# Reading a nanobody interface on a BsuPI domain-containing protein

The target is an intracellular proteinase inhibitor BsuPI domain-containing protein from the TACK group; the sequence shown may be one domain of it.

Target sequence: MMCVIGIMLIPQVYALDPLERVPIEFPRLVNAFNSPVSENVNVNQQVQIASEVTNKQGTIQDFVYIVQIRNEDNIIVSLGWSTGTLQPSQTFSQARSWTPDSPGTYTADIFVWKSFSEPEALSEGKTIKITVS

The binder is a nanobody, and its starting sequence is the first working design: QVQLQESGGGSVQAGGSLKLSCAASGRTFRINAIGWFRQAPGQDREFVATIFRNGNPYYADSVKGRFTISRDNAKNTGYLQMNSLKPEDTAVYYCAADVDDDGSNSGEFDYWGQGTQVTVSS

Predicted starting complex, target first:
């Protein structure tokens, strides 16, 4: 969109959608060496719930990367987080560990918020379905 | 290093209230987060609520509007006010903490209490 007004020139600038400010990309399971791990996991096998997060904004952005694990009954059985600060266009690899202690089907939910004091989402949430045996 | 002790559990009829306390002792650290989990027999441990050092809470959907978490940073103590209790709230309630011992920007619940029983009868 372009707006051309002689008295006030409004540049053709679109604010990012609120959920596209720090998108979560490539949600995946990895091991401690950052190598891919199958979504079929053994009991007591530690995995990392990893993603890439990129600040698509023109200004610095503080964030919290949140991973919660739900069991088949949608009960949250694990919660972990990491805070950070992204410069414009900067990408961080974020990961949180989880070690399942019971077999079943689990869902890892991944969120990126401004902070716990400002729990405004910067990204669409992502999920990973994990089968534990 | 850090020891957590729950108190305030007991038996109550449905619709009743209980207040749990979680006292942290040991080496003096900043406690980034105090949380509550619960576990009924034969079920996975369930996250209930956490409160961060700045006073902001995060609740599981199953307890929103009924439970209130709070903390007293000077006493290293967390509290869980449980109102409108239901039989499905029956569980052992565990206090958990994330401790800032190295300035890390990462958190998870590394320290756990031994649990306190909450029983809600019909």
């Amino acid at each position: 969109m372009m707006c051309v007004i002689g008295i006030m020139l409004i540049p053709q600038v679109y604010a990012l959608d609120p959920l596209e400010r720090v998108p979560i990309e490539f949600p995946r399971l990895v091991n401690a060496f950052n190598s891919p791990v199958s979504e079929n996991v053994n009991v007591n096998q530690q995995v990392q719930i990893a993603s890439e997060v990129t600040n698509k904004q023109g200004t610095i952005q503080d964030f919290v990367y949140i991973v919660q694990i739900r069991n088949e009954d949608n009960i949250i059985v694990s919660l972990g987080w990491s805070t950070g600060t992204l410069q414009p266009s900067q990408t961080f690899s974020q990961a949180r560990s989880w070690t399942p202690d019971s077999p079943g089907t689990y869902t890892a939910d991944i969120f990126v918020w401004k902070s716990f004091s400002e729990p405004e989402a910067l990204s669409e949430g992502k999920t990973i379905k994990i089968t534990v045996s | 290093q850090v020891q957590l002790q729950e108190s305030g559990g007991g038996s109550v009829q449905a619709g009743g209230s209980l207040k749990l306390s979680c006292a942290a002792s040991g080496r003096t650290f900043r406690i980034n987060a105090i949380g509550w989990f619960r576990q009924a027999p034969g079920q996975d441990r369930e996250f209930v609520a956490t409160i961060f050092r700045n006073g902001n809470p995060y609740y599981a959907d199953s307890v929103k509007g009924r439970f209130t978490i709070s903390r007293d940073n000077a006493k290293n103590t967390g509290y869980l006010q449980m109102n409108s209790l239901k039989p499905e709230d029956t569980a052992v309630y565990y206090c958990a903490a994330d401790v800032d011992d190295d300035g890390s920007n990462s958190g998870e619940f590394d320290y756990w209490g031994q649990g306190t029983q909450v029983t809600v009868s019909s």

Residues are numbered sequentially along each chain shown. Every structure and binding effect below is computed, not measured: plausible, but only a prediction.

## The CDR3 loop and its neighbours

Round 1 changes one residue in CDR3. How would you characterise the impact of D98Y on the bound state?

Result: The bound state is predicted to be strongly destabilised, so the working design stays as it was. In that design, the binder's Asp98 rests against the target's Trp81. The model cannot place Tyr98 with any confidence, so no replacement contact can be claimed. One inference is that losing aspartate's negative charge matters here, although the contacts show no charged partner for it.

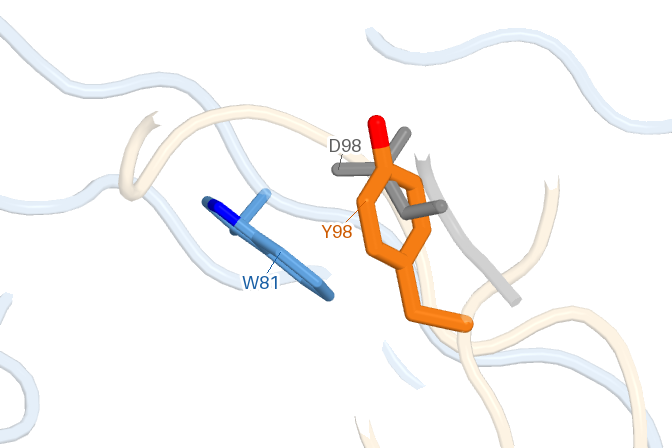
Close-up of D98Y beside the target's Trp81, with the old side chain in gray, the new one in orange and the target's residue in blue. Throughout, dashed lines are the polar contacts of just the one model drawn; some don't hold up in repeat predictions, and the text doesn't count them.

Round 2 makes two replacements further along CDR3. Can you tell whether N105D + G107F makes this nanobody a weaker binder of the target?

Result: Yes, a much weaker binder, by prediction, and neither replacement is kept. Asn105 and Gly107 both hold the target through backbone hydrogen bonds, Asn105 to Thr83 and Gly107 to Trp81 and Arg96. Neither new residue settles into a dependable position. Phenylalanine puts a large ring where glycine has no side chain at all, which may disturb this stretch, but the pair cannot show how the blame divides.

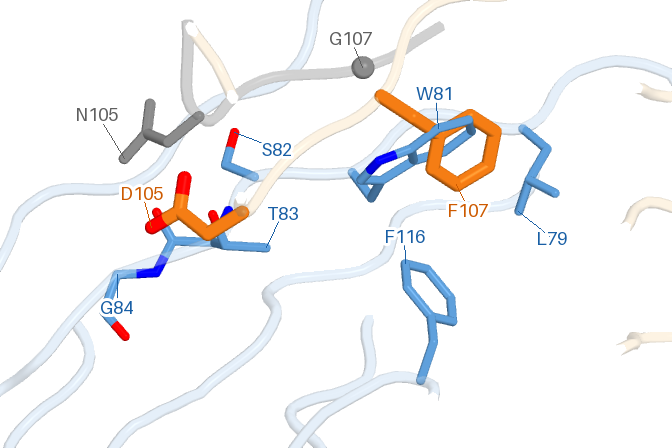
Close-up of N105D and G107F, laid onto the earlier design's pose, with the target's Trp81, Ser82 and Thr83 among the residues drawn.

Round 3 pairs a CDR1 residue with one near the end of CDR3. Is the A33R + F109H variant going to bind the target worse?

Result: Yes, much worse, according to the prediction; the working design is unchanged. Ala33 and Phe109 both sit against the target's Trp81, one small and one broad and aromatic. After the change, the model is unsure where either side chain goes. Arginine is far bulkier than alanine and carries a charge, while histidine is more polar than phenylalanine. Either could plausibly upset the contact with Trp81, and this round does not separate them.

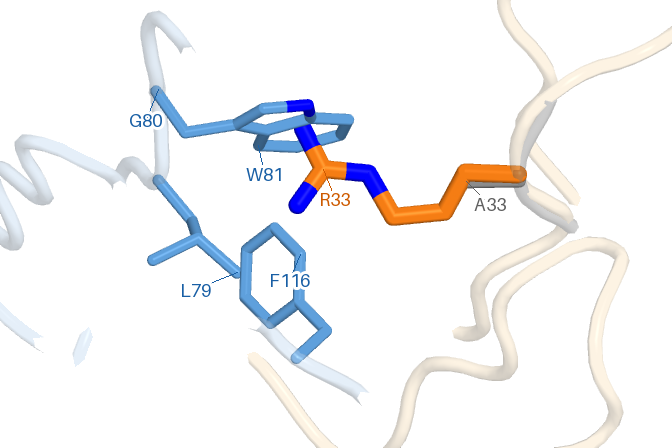
Close-up of A33R, laid onto the earlier design's pose, with the target's Leu79, Gly80, Trp81 and Phe116.

Round 4 joins a CDR2 replacement to one in CDR3. Explain whether the F52T + N105S variant gains or loses affinity compared with the working design.

Result: It is predicted to lose a great deal of affinity, and the working design stands. Phe52 packs against two aromatic target residues, Trp81 and Phe116, while Asn105 makes its backbone hydrogen bonds to Thr83. Neither Thr52 nor Ser105 has a trustworthy placement. Threonine lacks the aromatic ring of phenylalanine, a likely cost between two such partners, but the share owed to N105S remains unknown.

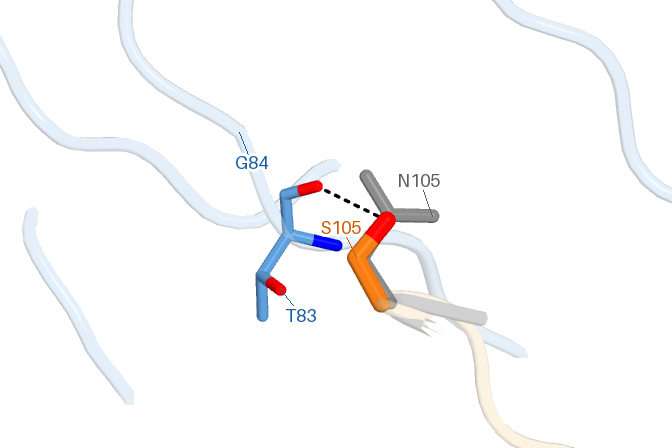
Close-up of N105S with the target's Thr83 and Gly84.

## Gly107, and the contact with the Phe116 loop

Round 5 returns to position 107 in CDR3, this time alone. How would you characterise the impact of G107T on the bound state?

Result: The bound state is predicted to be destabilised, plainly though not drastically, and glycine stays. Gly107 meets the target's Trp81 and Arg96 through backbone hydrogen bonds only. The model gives Thr107 no reliable position, so the fate of those bonds is unclear. Because this is a single replacement, the loss belongs to it. The simplest inference is that there is little room for a side chain here.

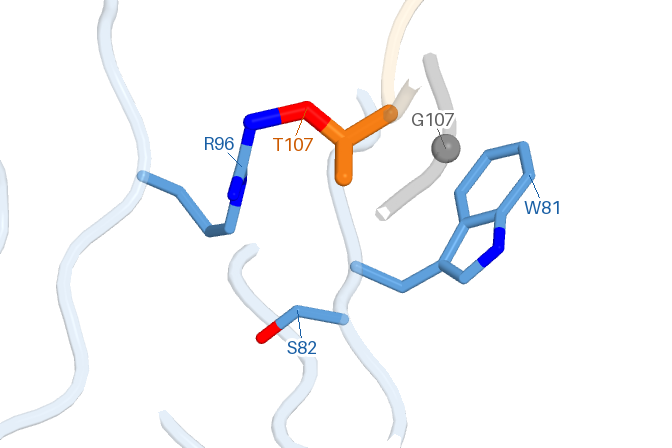
Close-up of G107T with the target's Trp81, Ser82 and Arg96.

Round 6 changes one residue in CDR2 and one in CDR3. Would N56M + D98V make this nanobody a weaker binder of the target?

Result: Yes, a much weaker one in the computed ranking, so both replacements are dropped. Asn56 lies against Phe116 and Ser117 in a target loop, and Asp98 against Trp81. Both new side chains are left without a confident position. Valine, like the tyrosine of the first round, removes the charge at position 98, which may contribute. Whether methionine helps or harms at 56 cannot be read from this pair.

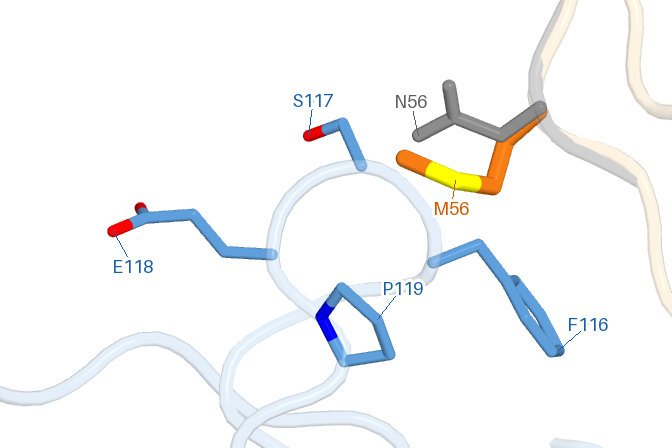
Close-up of N56M, laid onto the earlier design's pose, with the target's Phe116, Ser117, Glu118 and Pro119.

Round 7 takes position 56 by itself. Is the N56F variant going to bind the target worse?

Result: No, much better, by prediction, and N56F is carried forward into the working design. Asn56 touches the target's Phe116 and Ser117. Phe56 keeps both contacts and extends to Pro119. A plausible reason is that a large, nonpolar aromatic side chain suits Phe116 and Pro119 better than polar asparagine does.

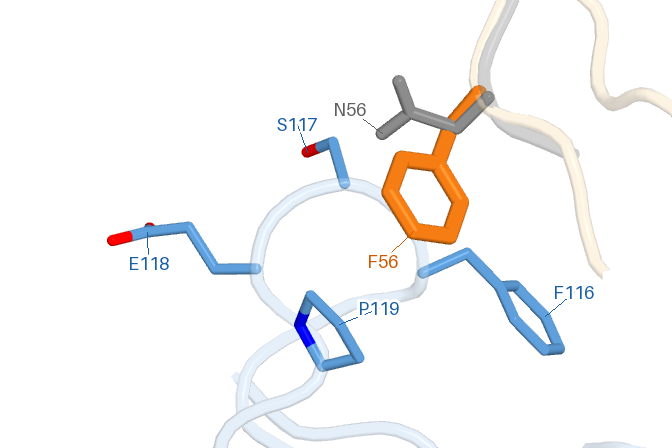
Close-up of N56F with the target's Phe116, Ser117, Glu118 and Pro119.

Round 8 tests the same position again. Explain whether the F56R variant gains or loses affinity compared with the working design.

Result: It loses affinity, and by a wide margin, in the prediction; Phe56 is retained. Phe56 packs against Phe116, Ser117 and Pro119, whereas Arg56 has no pose that can be trusted. Arginine is also large, so size alone is evidently not enough. Its charge is a likely handicap beside a mainly nonpolar group of target residues.

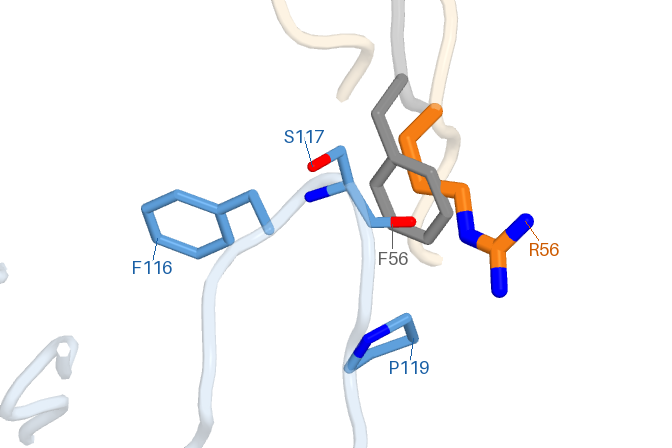
Close-up of F56R with the target's Phe116, Ser117 and Pro119.

## Phe109 and Tyr58, two aromatic positions

Round 9 isolates position 109 in CDR3. How would you characterise the impact of F109N on the bound state?

Result: The bound state is expected to be strongly destabilised, and the working design does not change. Phe109 packs on the target's Trp81; Asn109 cannot be positioned with confidence. Here the loss can be assigned to a single residue. Asparagine is smaller and polar, so it probably makes a poor substitute for an aromatic ring against tryptophan.

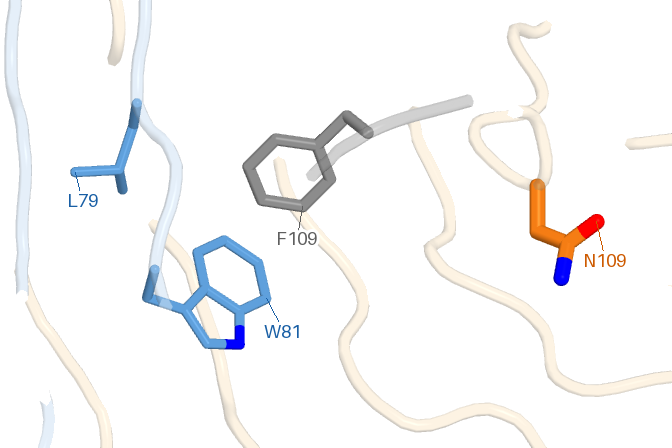
Close-up of F109N, laid onto the earlier design's pose, with the target's Leu79 and Trp81.

Round 10 moves to position 58, in CDR2. Does Y58N make this nanobody a weaker binder of the target?

Result: Yes, a much weaker binder, as modelled, so tyrosine remains. In the current model Tyr58 packs on the target's Trp113; in the starting design it also reached Leu79 and formed a hydrogen bond to Gln68. No dependable pose is found for Asn58. Asparagine keeps some polarity but loses the ring, which suggests that polarity alone cannot do this job.

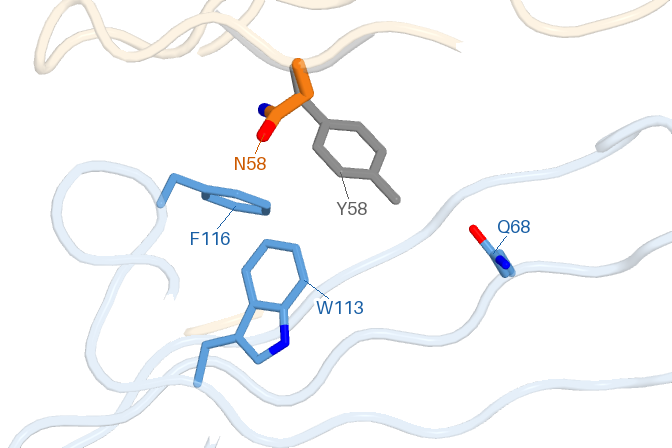
Close-up of Y58N, laid onto the earlier design's pose, with the target's Gln68, Trp113 and Phe116.

Round 11 alters both aromatic positions together. Is the Y58T + F109I variant going to bind the target worse?

Result: Yes, much worse, the prediction says, and neither replacement is adopted. Tyr58 packs on Trp113 and Phe109 on Trp81, but the positions of Thr58 and Ile109 are both uncertain. Each replacement removes an aromatic ring that faced a target tryptophan, which is a reasonable explanation for the loss. Isoleucine is still nonpolar, but its own effect is hidden by the change at 58.

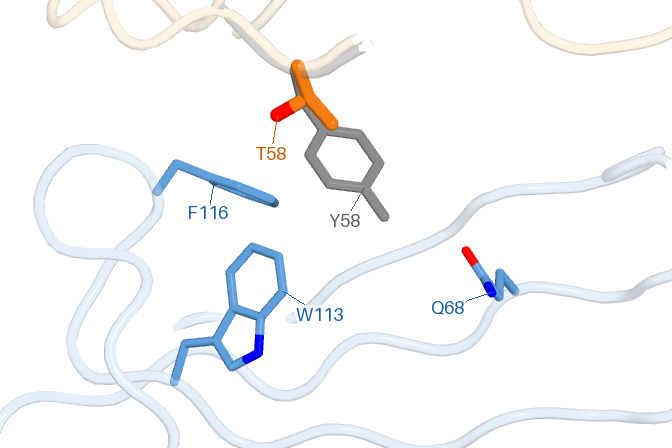
Close-up of Y58T, laid onto the earlier design's pose, with the target's Gln68, Trp113 and Phe116.

## CDR2 and CDR3 changed together

Round 12 pairs position 56 with position 107. Explain whether the F56V + G107S variant gains or loses affinity compared with the working design.

Result: It is predicted to lose affinity, a plain loss rather than a large one, and the working design holds. Val56 still meets Phe116 and Ser117 but gives up Pro119, as might be expected of a smaller side chain. Ser107 keeps the backbone hydrogen bonding with Trp81, packs on it too, and adds a backbone hydrogen bond to Arg96. Elsewhere, the binder's Glu108 gains a hydrogen bond to Ser97, while Asn105 loses its backbone bond to Thr83. New contacts therefore do not guarantee a better design, and the two effects stay entangled.

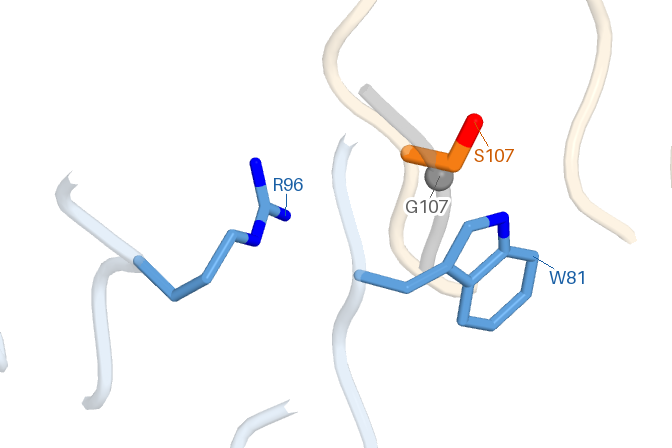
Close-up of G107S with the target's Trp81 and Arg96.

Round 13 combines position 56 with position 108 in CDR3. How would you characterise the impact of F56R + E108Q on the bound state?

Result: The bound state is predicted to be strongly destabilised; both original residues stay. Glu108 forms a salt bridge with the target's Arg96, and glutamine, being neutral, cannot. Neither Gln108 nor Arg56 is confidently placed. Yet F56R alone already brought a large predicted loss, so this round cannot say how much E108Q adds.

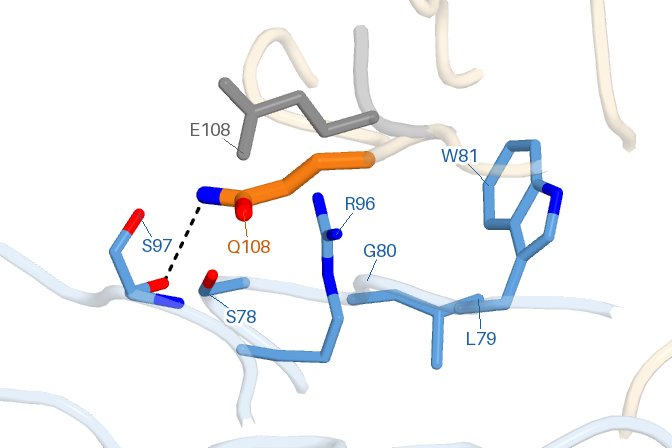
Close-up of E108Q with the target's Arg96 and Ser97 among the residues drawn.

## Position 106, with a CDR1 residue off the interface

Round 14 replaces one residue in CDR1 and one in CDR3. Does F29S + S106V make this nanobody a weaker binder of the target?

Result: Not weaker; it is predicted to be stronger, by a plain margin, and both replacements are carried forward. Residue 29 has no steady target contact before or after. Ser106 forms hydrogen bonds to Ser82 and Arg96, while Val106 packs against the same two residues. The contacts do not explain why packing should outdo those bonds, nor do they show which replacement deserves the credit.

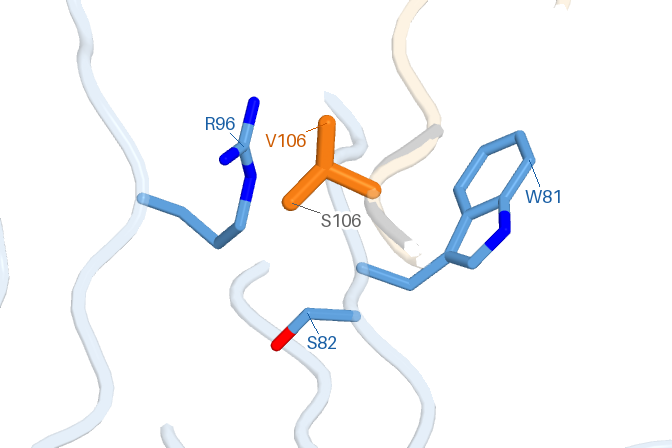
Close-up of S106V with the target's Trp81, Ser82 and Arg96.

## Positions 56, 58 and 107 revisited

Round 15 changes position 58 along with position 107. Is the Y58H + G107Y variant going to bind the target worse?

Result: Yes, much worse, in the computed comparison, so the working design is kept. Tyr58 now packs on Leu79, Trp113 and Phe116, but His58 retains only a marginal contact with Trp113. Tyr107 preserves the backbone hydrogen bonding with Trp81, packs on it, and bonds to Arg96 through its backbone. Meanwhile Asn105 loses its backbone bond to Thr83, and Val106 its contact with Ser82. The smaller, more polar histidine may explain the weakened contact at 58, though G107Y shares the outcome.

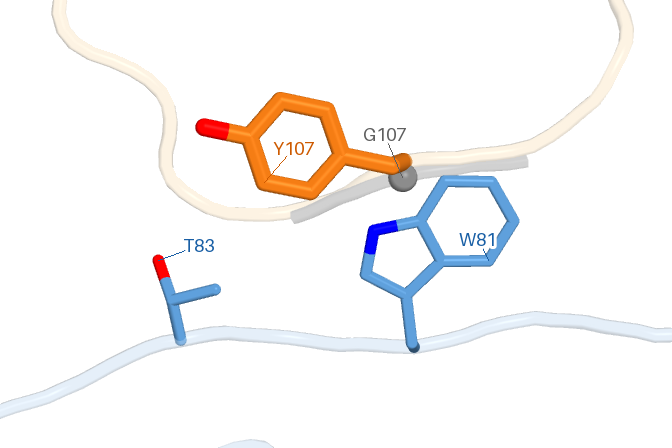
Close-up of G107Y with the target's Trp81 and Thr83.

Round 16 exchanges aromatic residues for other aromatics at two CDR2 positions. Explain whether the F56W + Y58F variant gains or loses affinity compared with the working design.

Result: It loses affinity heavily, according to the prediction, and neither exchange is kept. The listed contacts barely register this: Trp56 still packs on Ser117, as Phe56 does in this model, and Phe58 still packs on Leu79, Trp113 and Phe116. Asp44 even gains packing on Asn71, and Glu108 a hydrogen bond to Ser97. Phe58 does lack tyrosine's hydroxyl group, but the contacts leave the size of the loss unexplained.

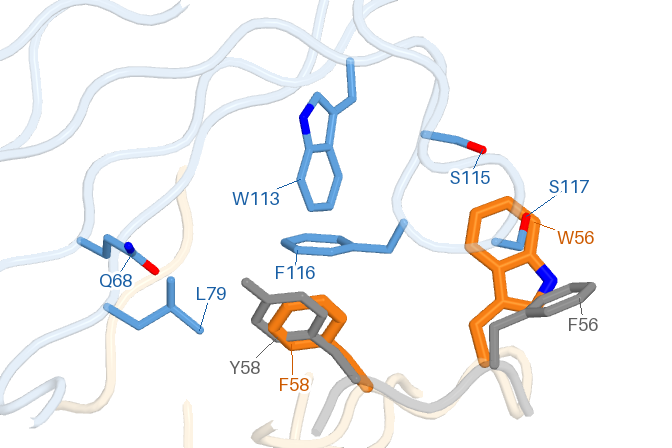
Close-up of F56W and Y58F with the target's Leu79, Trp113, Phe116 and Ser117 among the residues drawn.

Round 17 again pairs positions 56 and 107. How would you characterise the impact of F56Y + G107F on the bound state?

Result: The bound state is predicted to be strongly destabilised, and the working design remains in place. Phe56 packs on Ser117 and Gly107 keeps its backbone hydrogen bonding with Trp81; neither new side chain can be located reliably. Tyrosine differs from phenylalanine by only a hydroxyl group, so the bulk added at 107 is a reasonable suspect, but the pair does not prove it.

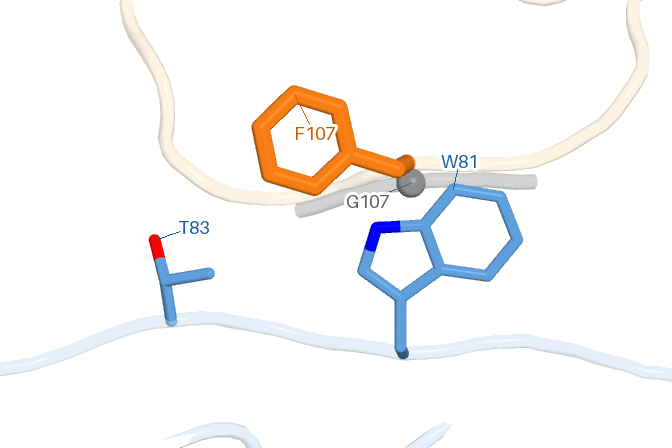
Close-up of G107F with the target's Trp81 and Thr83.

## The CDR2 residues around Phe56

Round 18 replaces two residues that flank the Phe56 region. Does N54T + P57T make this nanobody a weaker binder of the target?

Result: Not weaker; stronger, by a plain predicted margin, and both replacements join the working design. Neither Asn54 nor Pro57 has a steady target contact. Thr54 gains only a slight touch on Ser117, and Thr57 gains nothing. Nearby, Phe56 picks up Trp113 and loses Ser117, while Ala33 loses Trp81. An indirect effect on Phe56 is possible, but the contacts do not settle the cause or divide the credit.

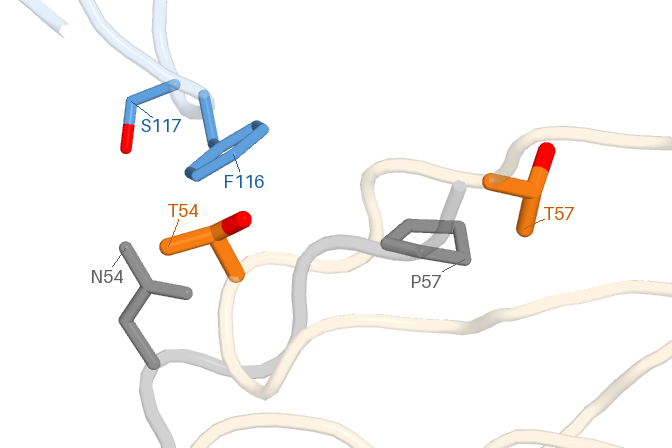
Close-up of N54T and P57T with the target's Phe116 and Ser117.

The last working design is the best overall, and is predicted to be far better than the start. It carries F29S, N54T, N56F, P57T and S106V: QVQLQESGGGSVQAGGSLKLSCAASGRTSRINAIGWFRQAPGQDREFVATIFRTGFTYYADSVKGRFTISRDNAKNTGYLQMNSLKPEDTAVYYCAADVDDDGSNVGEFDYWGQGTQVTVSS

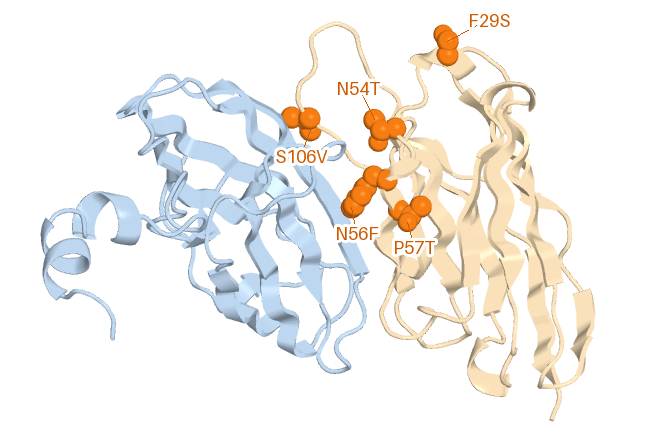
The whole final complex, with the target in pale blue, the binder in pale orange and the side chains that differ from the start as orange spheres.

## What this target wants from a binder

The predictions favor phenylalanine at position 56, where it meets Phe116, Pro119 and Trp113 in the final model. Asparagine and arginine are clearly worse there in single replacements. Valine, methionine, tryptophan and tyrosine also appear in losing variants, but always with a second change.

They favor aromatic side chains at 58 and 109 too. Y58N and F109N each fail alone in the predictions. Tyrosine is the safest choice at 58, since even phenylalanine loses there, though alongside F56W. Phe52 also faces Trp81 and Phe116, but was tested only in a pair.

At 107, the predictions favor glycine. Threonine alone is worse, and every larger residue tried with a partner loses as well, even when the backbone bonding to Trp81 survives. Asp98 is best left alone: tyrosine fails by itself, and valine in a pair.

Other advice is more tentative. Asn105 bonds to Thr83 and Glu108 forms a salt bridge with Arg96, so keeping both is sensible, but neither was tested alone. Valine at 106 appears in a winning pair. Framework residues Asp44, Glu46 and Phe47 also touch the target and were never varied; Asp44 bonds to Asn71 but sits near the like-charged Asp101.

What to avoid, on these predictions, is charge at 56, loss of the rings at 58 and 109, and added bulk at 107. Contact lists are a guide, not a verdict: some variants keep or gain contacts and still rank worse.